# Editing a minibinder against SulA

The target is the SOS cell division inhibitor SulA from Marinobacterium.

Target sequence: MYASAIDYSANPTPAQVPQQGGQITGRVTEIIQHSREVSLSPLLLPMLAQLSRQNRWLAIVGAPAEITRESLAEAGVDMEHLWFLKPSRKHSTLDLASRALKARTCHAVVSWHPDLDEAGMGQLQLSAACSDTQGIVVRGGH

Starting binder: SEELIKAVKEFYDRQRRDIEEIFAAGKENAESEEEVKRAKKFLKDAEKQMKKNAKKFAKSLLKEEEEEDEEDQ

Predicted starting complex, target first:
């Protein structure tokens, strides 16, 4: 319960408005995990199931070990349009999430960034501004 | 116009490159034949969506080029 939804600033993030005046506002929702000992799965799994209802692709980038294919299926996620992406030596979590947002082929991109800085957030916001794809960034925790 | 055609082509090509990188990464994560088949389905769906995206992008650029002469149409 400590990683509640009330800590994410879904839309208004005034402290993170770098060059918003001249550009289309990106659709990036932040979810902040304040305690590493409290799982976000009870909050995130219903959200992911809801995002998957339209027979459109959902990309999951850098998900923690507790978010498994089995747990997603049990929560009612459409596994036929679910795309698991893990970072590698060739592609970071930021790179994969940014590419998925810019590709405009997914309904939503959900990514986990334990140490995202301002430049990385800006890159994600710009990538999301170029598309109708919903960006969801989970920060903190593991 | 020539600039519009070029812009739409570059937009499409960027999407294709990003899709190819995502496809390679997702295929590397595949744990079963079912997941490989799902990756191929993603690519097929993505190609359809890229064409739709390019059409929408071209339409938005044409709207910006048209001044205020809706009555000419």
């Amino acid at each position: 319960m400590y990683a509640s939804a009330i800590d994410y600033s879904a839309n208004p993030t005034p402290a993170q408005v770098p060059q918003q005046g001249g550009q289309i506002t990106g659709r990036v929702t932040e979810i902040i995990q304040h305690s590493r000992e409290v799982s976000l799965s009870p909050l995130l799994l219903p959200m992911l199931a809801q995002l998957s209802r339209q027979n459109r692709w959902l990309a999951i980038v850098g998900a923690p070990a507790e978010i498994t294919r089995e747990s997603l299926a049990e929560a009612g996620v459409d596994m036929e349009h679910l795309w698991f992406l893990k970072p590698s030596r060739k592609h970071s979590t930021l790179d994969l999430a940014s590419r998925a947002l810019k590709a405009r082929t997914c309904h939503a991109v959900v990514s986990w960034h334990p140490d995202l800085d301002e430049a990385g957030m800006g890159q994600l916001q710009l990538s999301a501004a170029c598309s109708d794809t919903q960006g969801i960034v989970v920060r903190g925790g593991h | 116009s020539e600039e519009l055609i070029k812009a739409v082509k570059e937009f499409y090509d960027r999407q294709r490159r990003d899709i190819e990188e995502i496809f390679a990464a997702g295929k590397e994560n595949a744990e079963s034949e079912e997941e490989v088949k799902r990756a191929k389905k993603f690519l097929k769906d993505a190609e359809k969506q890229m064409k739709k995206n390019a059409k929408k992008f071209a339409k938005s650029l044409l709207k910006e080029e048209e001044e205020e002469d809706e009555e000419d149409q």

All structures and binding effects described here come from predictions, not measurements.

## 1. p.Glu35Leu

With p.Glu35Leu, the binder was predicted to bind less tightly, and the starting design remained the running best. Glu35, on the binder's second helix, had formed a salt bridge with target Arg69, which leucine hardly reached. Binder Glu31 also lost its bridge to Arg69, while binder Arg38 sat close to that positive charge. The loss of charge pairing probably explained the setback.

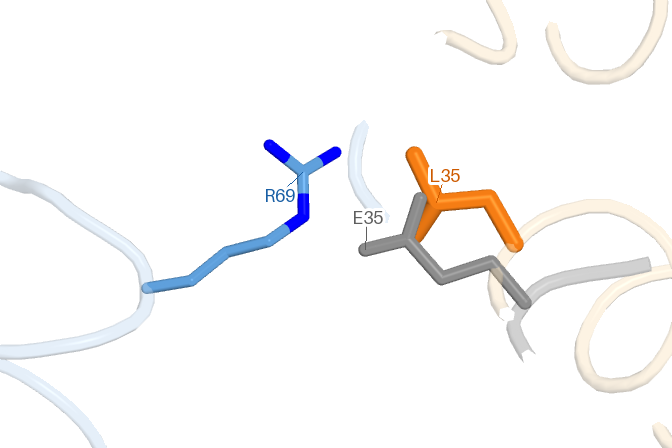
The p.Glu35Leu site beside Arg69, with the old side chain gray, the new one orange and target residues blue. The close-ups each come from a single predicted structure, whose polar contacts are dashed; the text goes by what most predictions agree on, which may be fewer bonds.

## 2. p.Ile22Val and p.Phe42Ser

Taken together, p.Ile22Val and p.Phe42Ser strongly disfavored predicted binding and were dropped. Ile22, on the first helix, had nestled against target Trp83, Leu85, Arg99 and Ala100, while Phe42, on the second, lay against target Trp57 and Trp83. With both shortened, the binder could not be placed reliably. Too much nonpolar surface had probably gone, though the trial could not apportion blame.

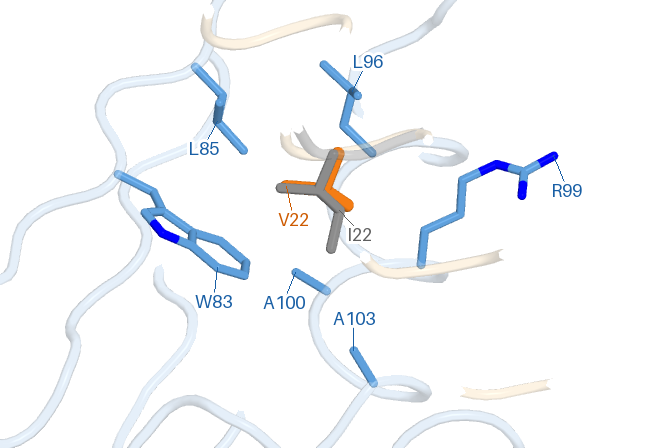
The p.Ile22Val site with target Trp83, Leu85, Arg99 and Ala100.

## 3. p.Phe23Tyr and p.Arg38Gln

The binder with p.Phe23Tyr and p.Arg38Gln was expected to bind more avidly and became the running best. Position 23 only grazed target Trp83 with either ring. Arg38 had hydrogen-bonded to the backbone of target Met79; glutamine kept that bond and reached the backbone of Glu80 and Leu82 too. Binder Lys41 also gained a salt bridge with target Glu80. An amide, able to donate and accept hydrogen bonds, plausibly suited this exposed backbone, but neither edit was tested alone.

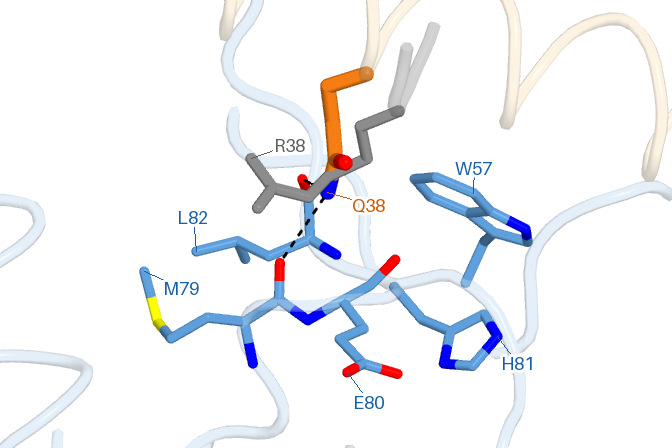
The p.Arg38Gln site with target Trp57, Met79, Glu80 and Leu82.

## 4. p.Ile19Arg

With p.Ile19Arg, the binder ranked far below the running best in predicted binding and was set aside. Ile19, on the first helix, had rested on target Ala103 and Thr105. Arginine left no trustworthy model of the complex, perhaps because a long, charged side chain could not fit this close nonpolar contact.

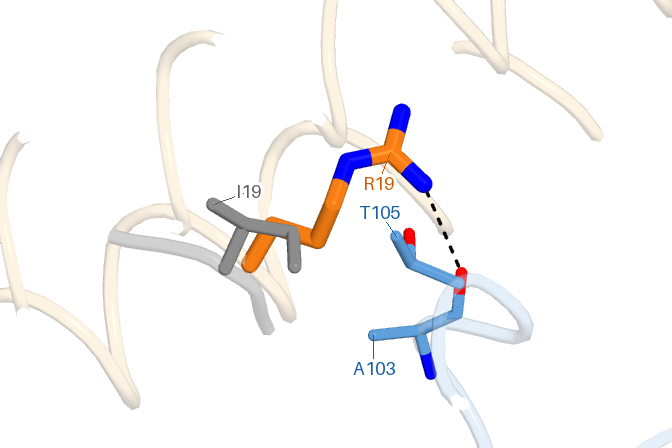
The p.Ile19Arg site with target Ala103 and Thr105.

## 5. p.Ile22Val and p.Gln38His

With p.Ile22Val and p.Gln38His, the modelled complex was weaker, so neither edit was kept. Valine lost touch with target Leu85 and Ala100. Histidine held the backbone bond to target Leu82 but gave up those to Met79 and Glu80. Salt bridges from binder Asp18 and Lys41 also disappeared, although Glu21 gained one. Either edit could have been responsible.

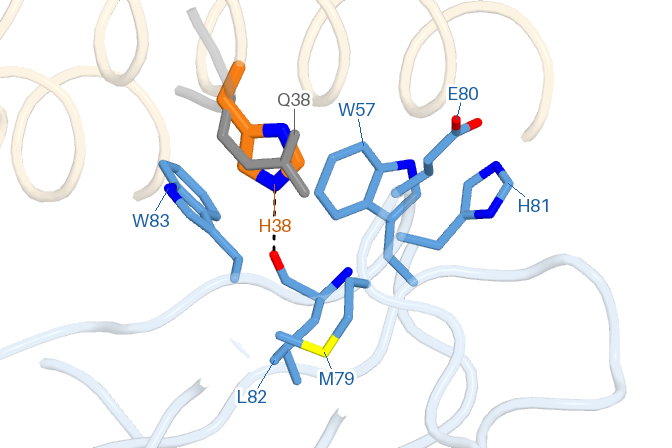
The p.Gln38His site with target Trp57, Met79, Glu80 and Leu82.

## 6. p.Asn53Asp

Taken on its own, p.Asn53Asp disfavored predicted binding and was discarded. Asn53, on the second helix, had hydrogen-bonded to the backbone of target Arg104, whereas aspartate made only glancing contact. Binder Ile19 and Gln49 also slipped off target Thr105. Aspartate cannot donate a side-chain hydrogen bond, which may have mattered more than any attraction to the arginine.

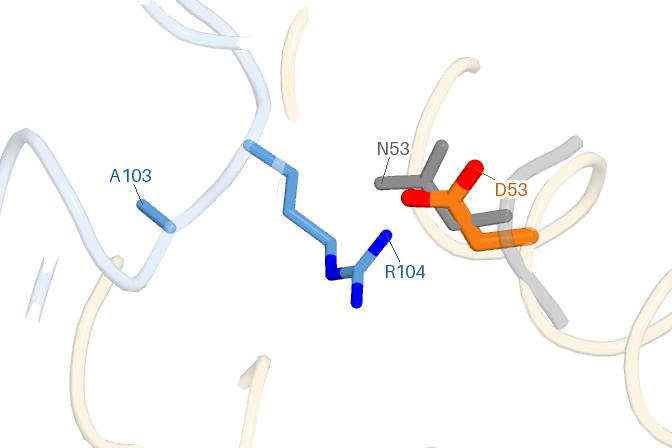
The p.Asn53Asp site with target Ala103 and Arg104.

## 7. p.Phe42Met

The binder with p.Phe42Met was expected to bind less avidly than the running best, which stood. Methionine still met target Trp57 and Trp83 but lost the ring's contact with Cys106, and binder Ala39 came away from Trp83. A flexible chain probably filled the space by the tryptophans less well than a flat aromatic ring.

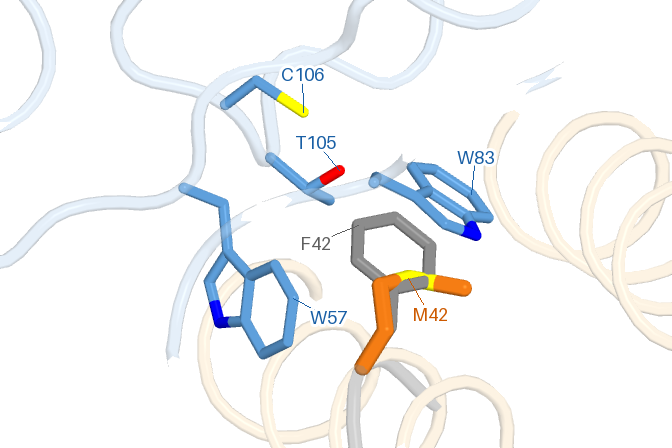
The p.Phe42Met site with target Trp57, Trp83 and Cys106.

## 8. p.Glu21Val

With p.Glu21Val, the binder ranked above the running best in predicted binding and replaced it. Glu21, on the first helix, had lain against target His91 and Arg99 and hydrogen-bonded to the histidine. Valine kept the packing without the bond. No new contact explained the gain, though valine may have spared the cost of stripping water from a carboxylate.

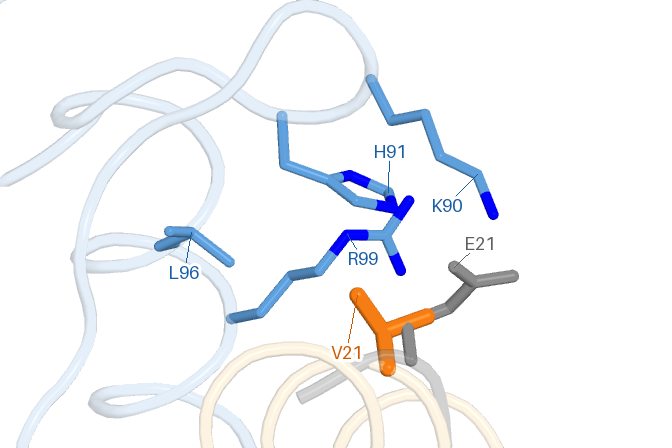
The p.Glu21Val site with target His91, Leu96 and Arg99.

## 9. p.Ile22Thr and p.Phe42Gln

With p.Ile22Thr and p.Phe42Gln, the binder was predicted to bind far less tightly, and the pair was dropped. Threonine lost target Leu85 and Ala100, along with the hydrogen bond from the binder's backbone to Trp83. Glutamine still touched both target tryptophans, but binder Gln38 and Ala39 lost their packing against them. Polar groups seemed poorly suited to this hydrophobic patch, though their separate costs were unknown.

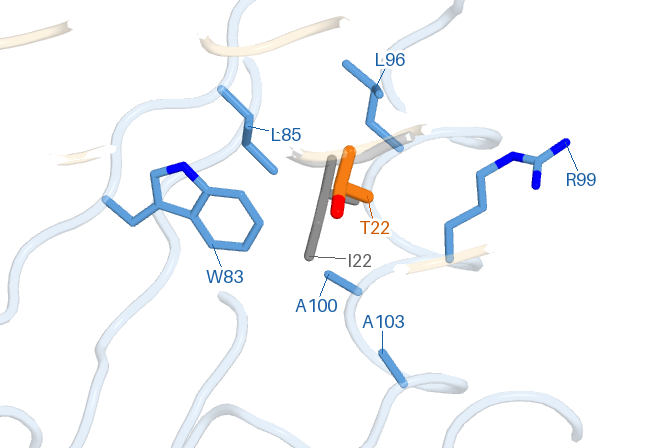
The p.Ile22Thr site with target Trp83, Leu85, Arg99 and Ala100.

## 10. p.Ile22Val

By itself, p.Ile22Val disfavored computed binding, so isoleucine stayed. Valine reached target Trp83, Leu85, Arg99 and Ala100, but the binder's backbone hydrogen bond to Trp83 was gone. Being one carbon smaller, it probably filled the pocket less snugly. The milder loss suggested that p.Phe42Ser had contributed in trial 2, albeit in an earlier design.

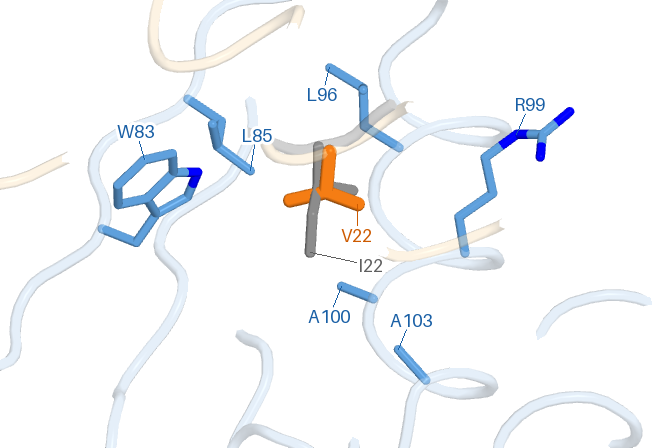
The p.Ile22Val site with target Trp83, Leu85, Leu96 and Ala100.

## 11. p.Phe42Pro

The binder with p.Phe42Pro was expected to bind far less avidly and was not kept. No dependable binding arrangement emerged. Proline removed the ring that had met target Trp57 and Trp83 and, lacking a backbone NH, may also have disrupted the second helix.

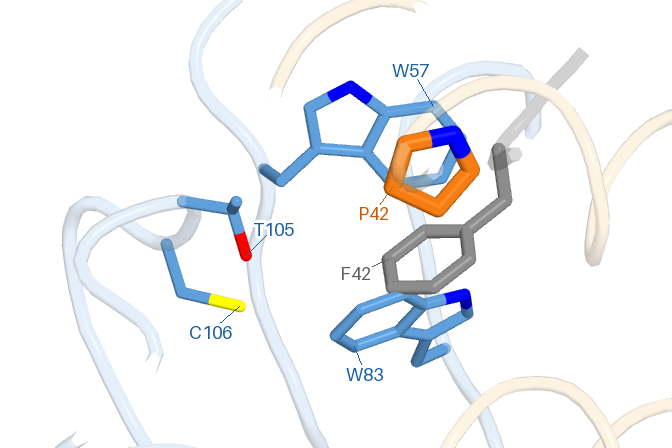
The p.Phe42Pro site with target Trp57, Trp83 and Cys106.

## 12. p.Ile22Val and p.Asp45Ser

With p.Ile22Val and p.Asp45Ser, the binder fell below the running best in predicted binding, and both edits were discarded. Serine, on the second helix, preserved aspartate's packing and hydrogen bond with target Trp57. Position 22 again lost its backbone bond to target Trp83. Valine alone had already been unfavorable, so serine's own effect remained unclear.

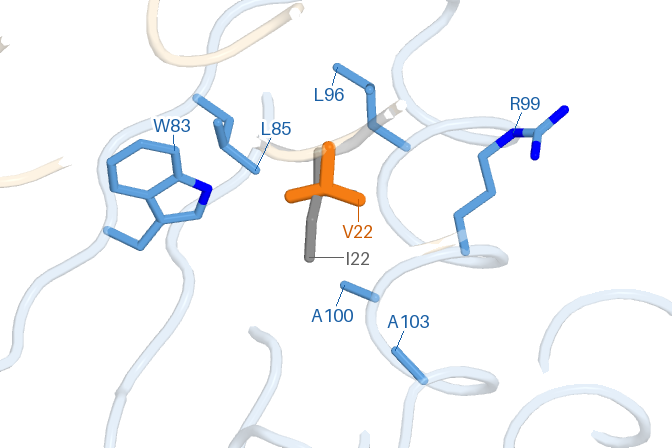
The p.Ile22Val site with target Trp83, Leu85, Ala100 and Ala103.

## 13. p.Val21Ile and p.Asn29Gln

With p.Val21Ile and p.Asn29Gln, the binder was predicted to bind about as tightly, leaving the running best unchanged. Isoleucine met target His91 and Arg99 as valine had. Glutamine, at the end of the first helix, added a hydrogen bond to the backbone of target Lys86, but binder Ile22 lost contact with target Leu85. These changes may have offset each other.

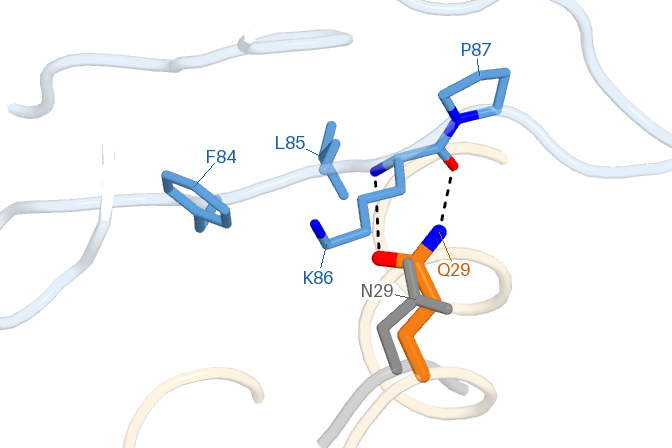
The p.Asn29Gln site with target Phe84, Leu85 and Lys86.

## 14. p.Ile22Trp and p.Phe42Met

In combination, p.Ile22Trp and p.Phe42Met strongly disfavored modelled binding and were dropped. The new tryptophan reached target Ala59 and Cys106 and hydrogen-bonded to the backbone of Leu96, but lost Leu85 and the backbone bond to Trp83. Methionine still touched target Trp57 and Trp83. Since it had cost less alone in an earlier design, the bulky indole probably added strain despite its extra contacts.

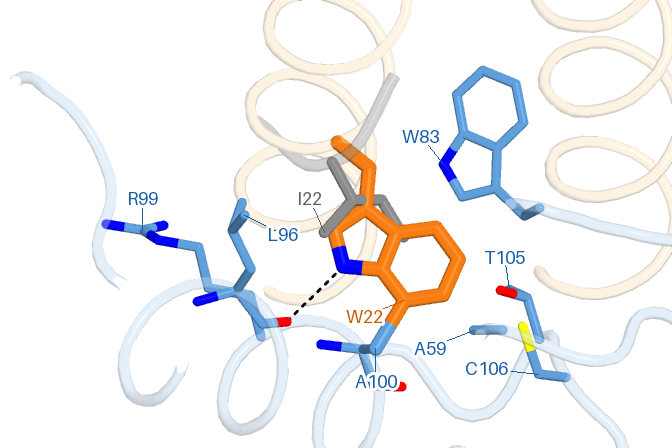
The p.Ile22Trp site with target Ala59, Trp83, Leu96 and Cys106.

## 15. p.Phe57Asn

The binder with p.Phe57Asn was expected to bind about as avidly as the running best, which was retained. Neither side chain at this position on the binder's second helix made steady contact with the target, which probably explained why so different a residue mattered so little.

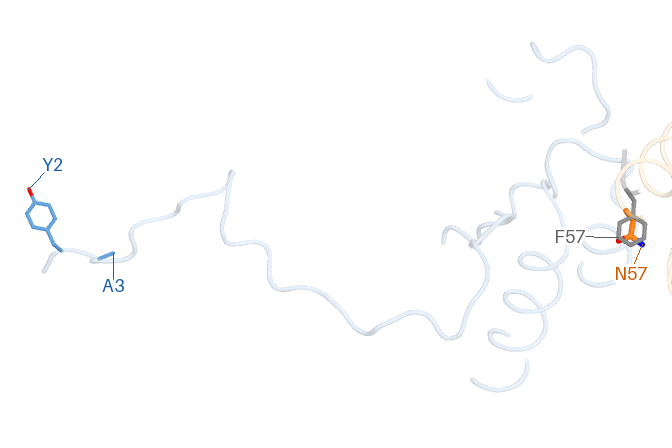
The p.Phe57Asn site with target Tyr2 and Ala3.

## 16. p.Ala46Asn and p.Gln49Arg

With p.Ala46Asn and p.Gln49Arg, the binder ranked above the running best in predicted binding, and both edits were kept. Both second-helix positions still packed against target Thr105, and asparagine added a hydrogen bond to it that alanine's methyl could not make. Arg49 lay near target Arg56, a potentially repulsive pairing. The new bond was a plausible source of the gain, but the edits were never separated.

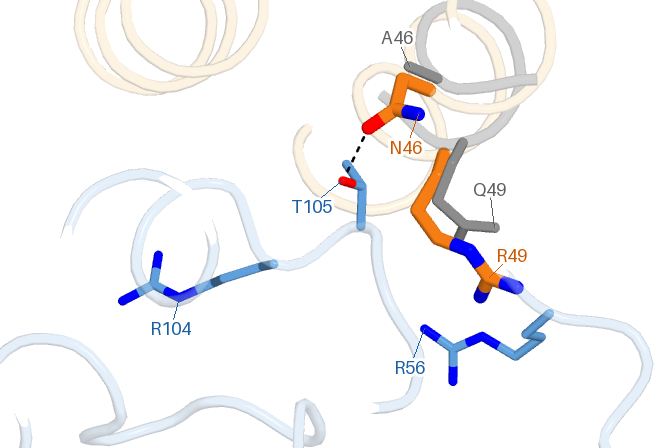
The p.Ala46Asn and p.Gln49Arg sites with target Arg56, Arg104 and Thr105.

## What SulA wants from a binder

The best design overall carried p.Glu21Val, p.Phe23Tyr, p.Arg38Gln, p.Ala46Asn and p.Gln49Arg. It was predicted to bind far better than the starting design, with a confidently modelled interface.

Final binder: SEELIKAVKEFYDRQRRDIEVIYAAGKENAESEEEVKQAKKFLKDNEKRMKKNAKKFAKSLLKEEEEEDEEDQ

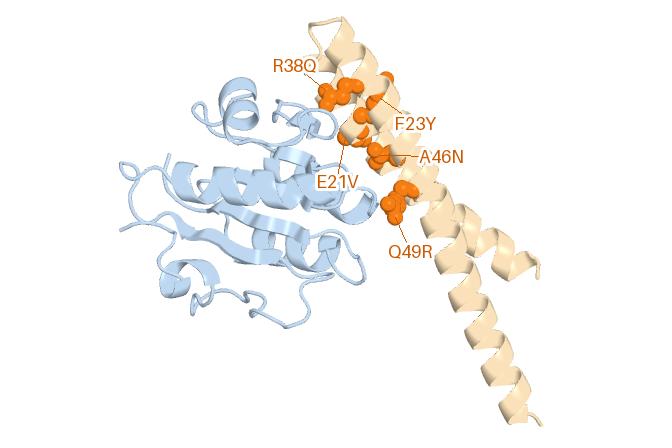
The final complex, with the target pale blue, the binder pale orange and side chains that differ from the start as orange spheres.

The predictions favored a closely fitted hydrophobic center: binder Ile19 on target Ala103 and Thr105, Ile22 among Trp83, Leu85, Arg99 and Ala100, and an aromatic Phe42 against Trp57 and Trp83. Beside it, they preferred valine to glutamate at binder position 21, facing target His91 and Arg99.

Around that center, they favored an acidic Glu35 opposite target Arg69 and neutral amides for hydrogen bonding: Asn53 to the Arg104 backbone and, with the caveat that each arrived with another edit, Gln38 to the backbone of Met79, Glu80 and Leu82, and Asn46 to Thr105.

The predictions argued against arginine at binder position 19, leucine at 35, aspartate at 53, and methionine or proline at 42. Shrinking Ile22 was also unfavorable, as was every paired edit that made position 22 bulkier or put a polar residue at 22 or 42.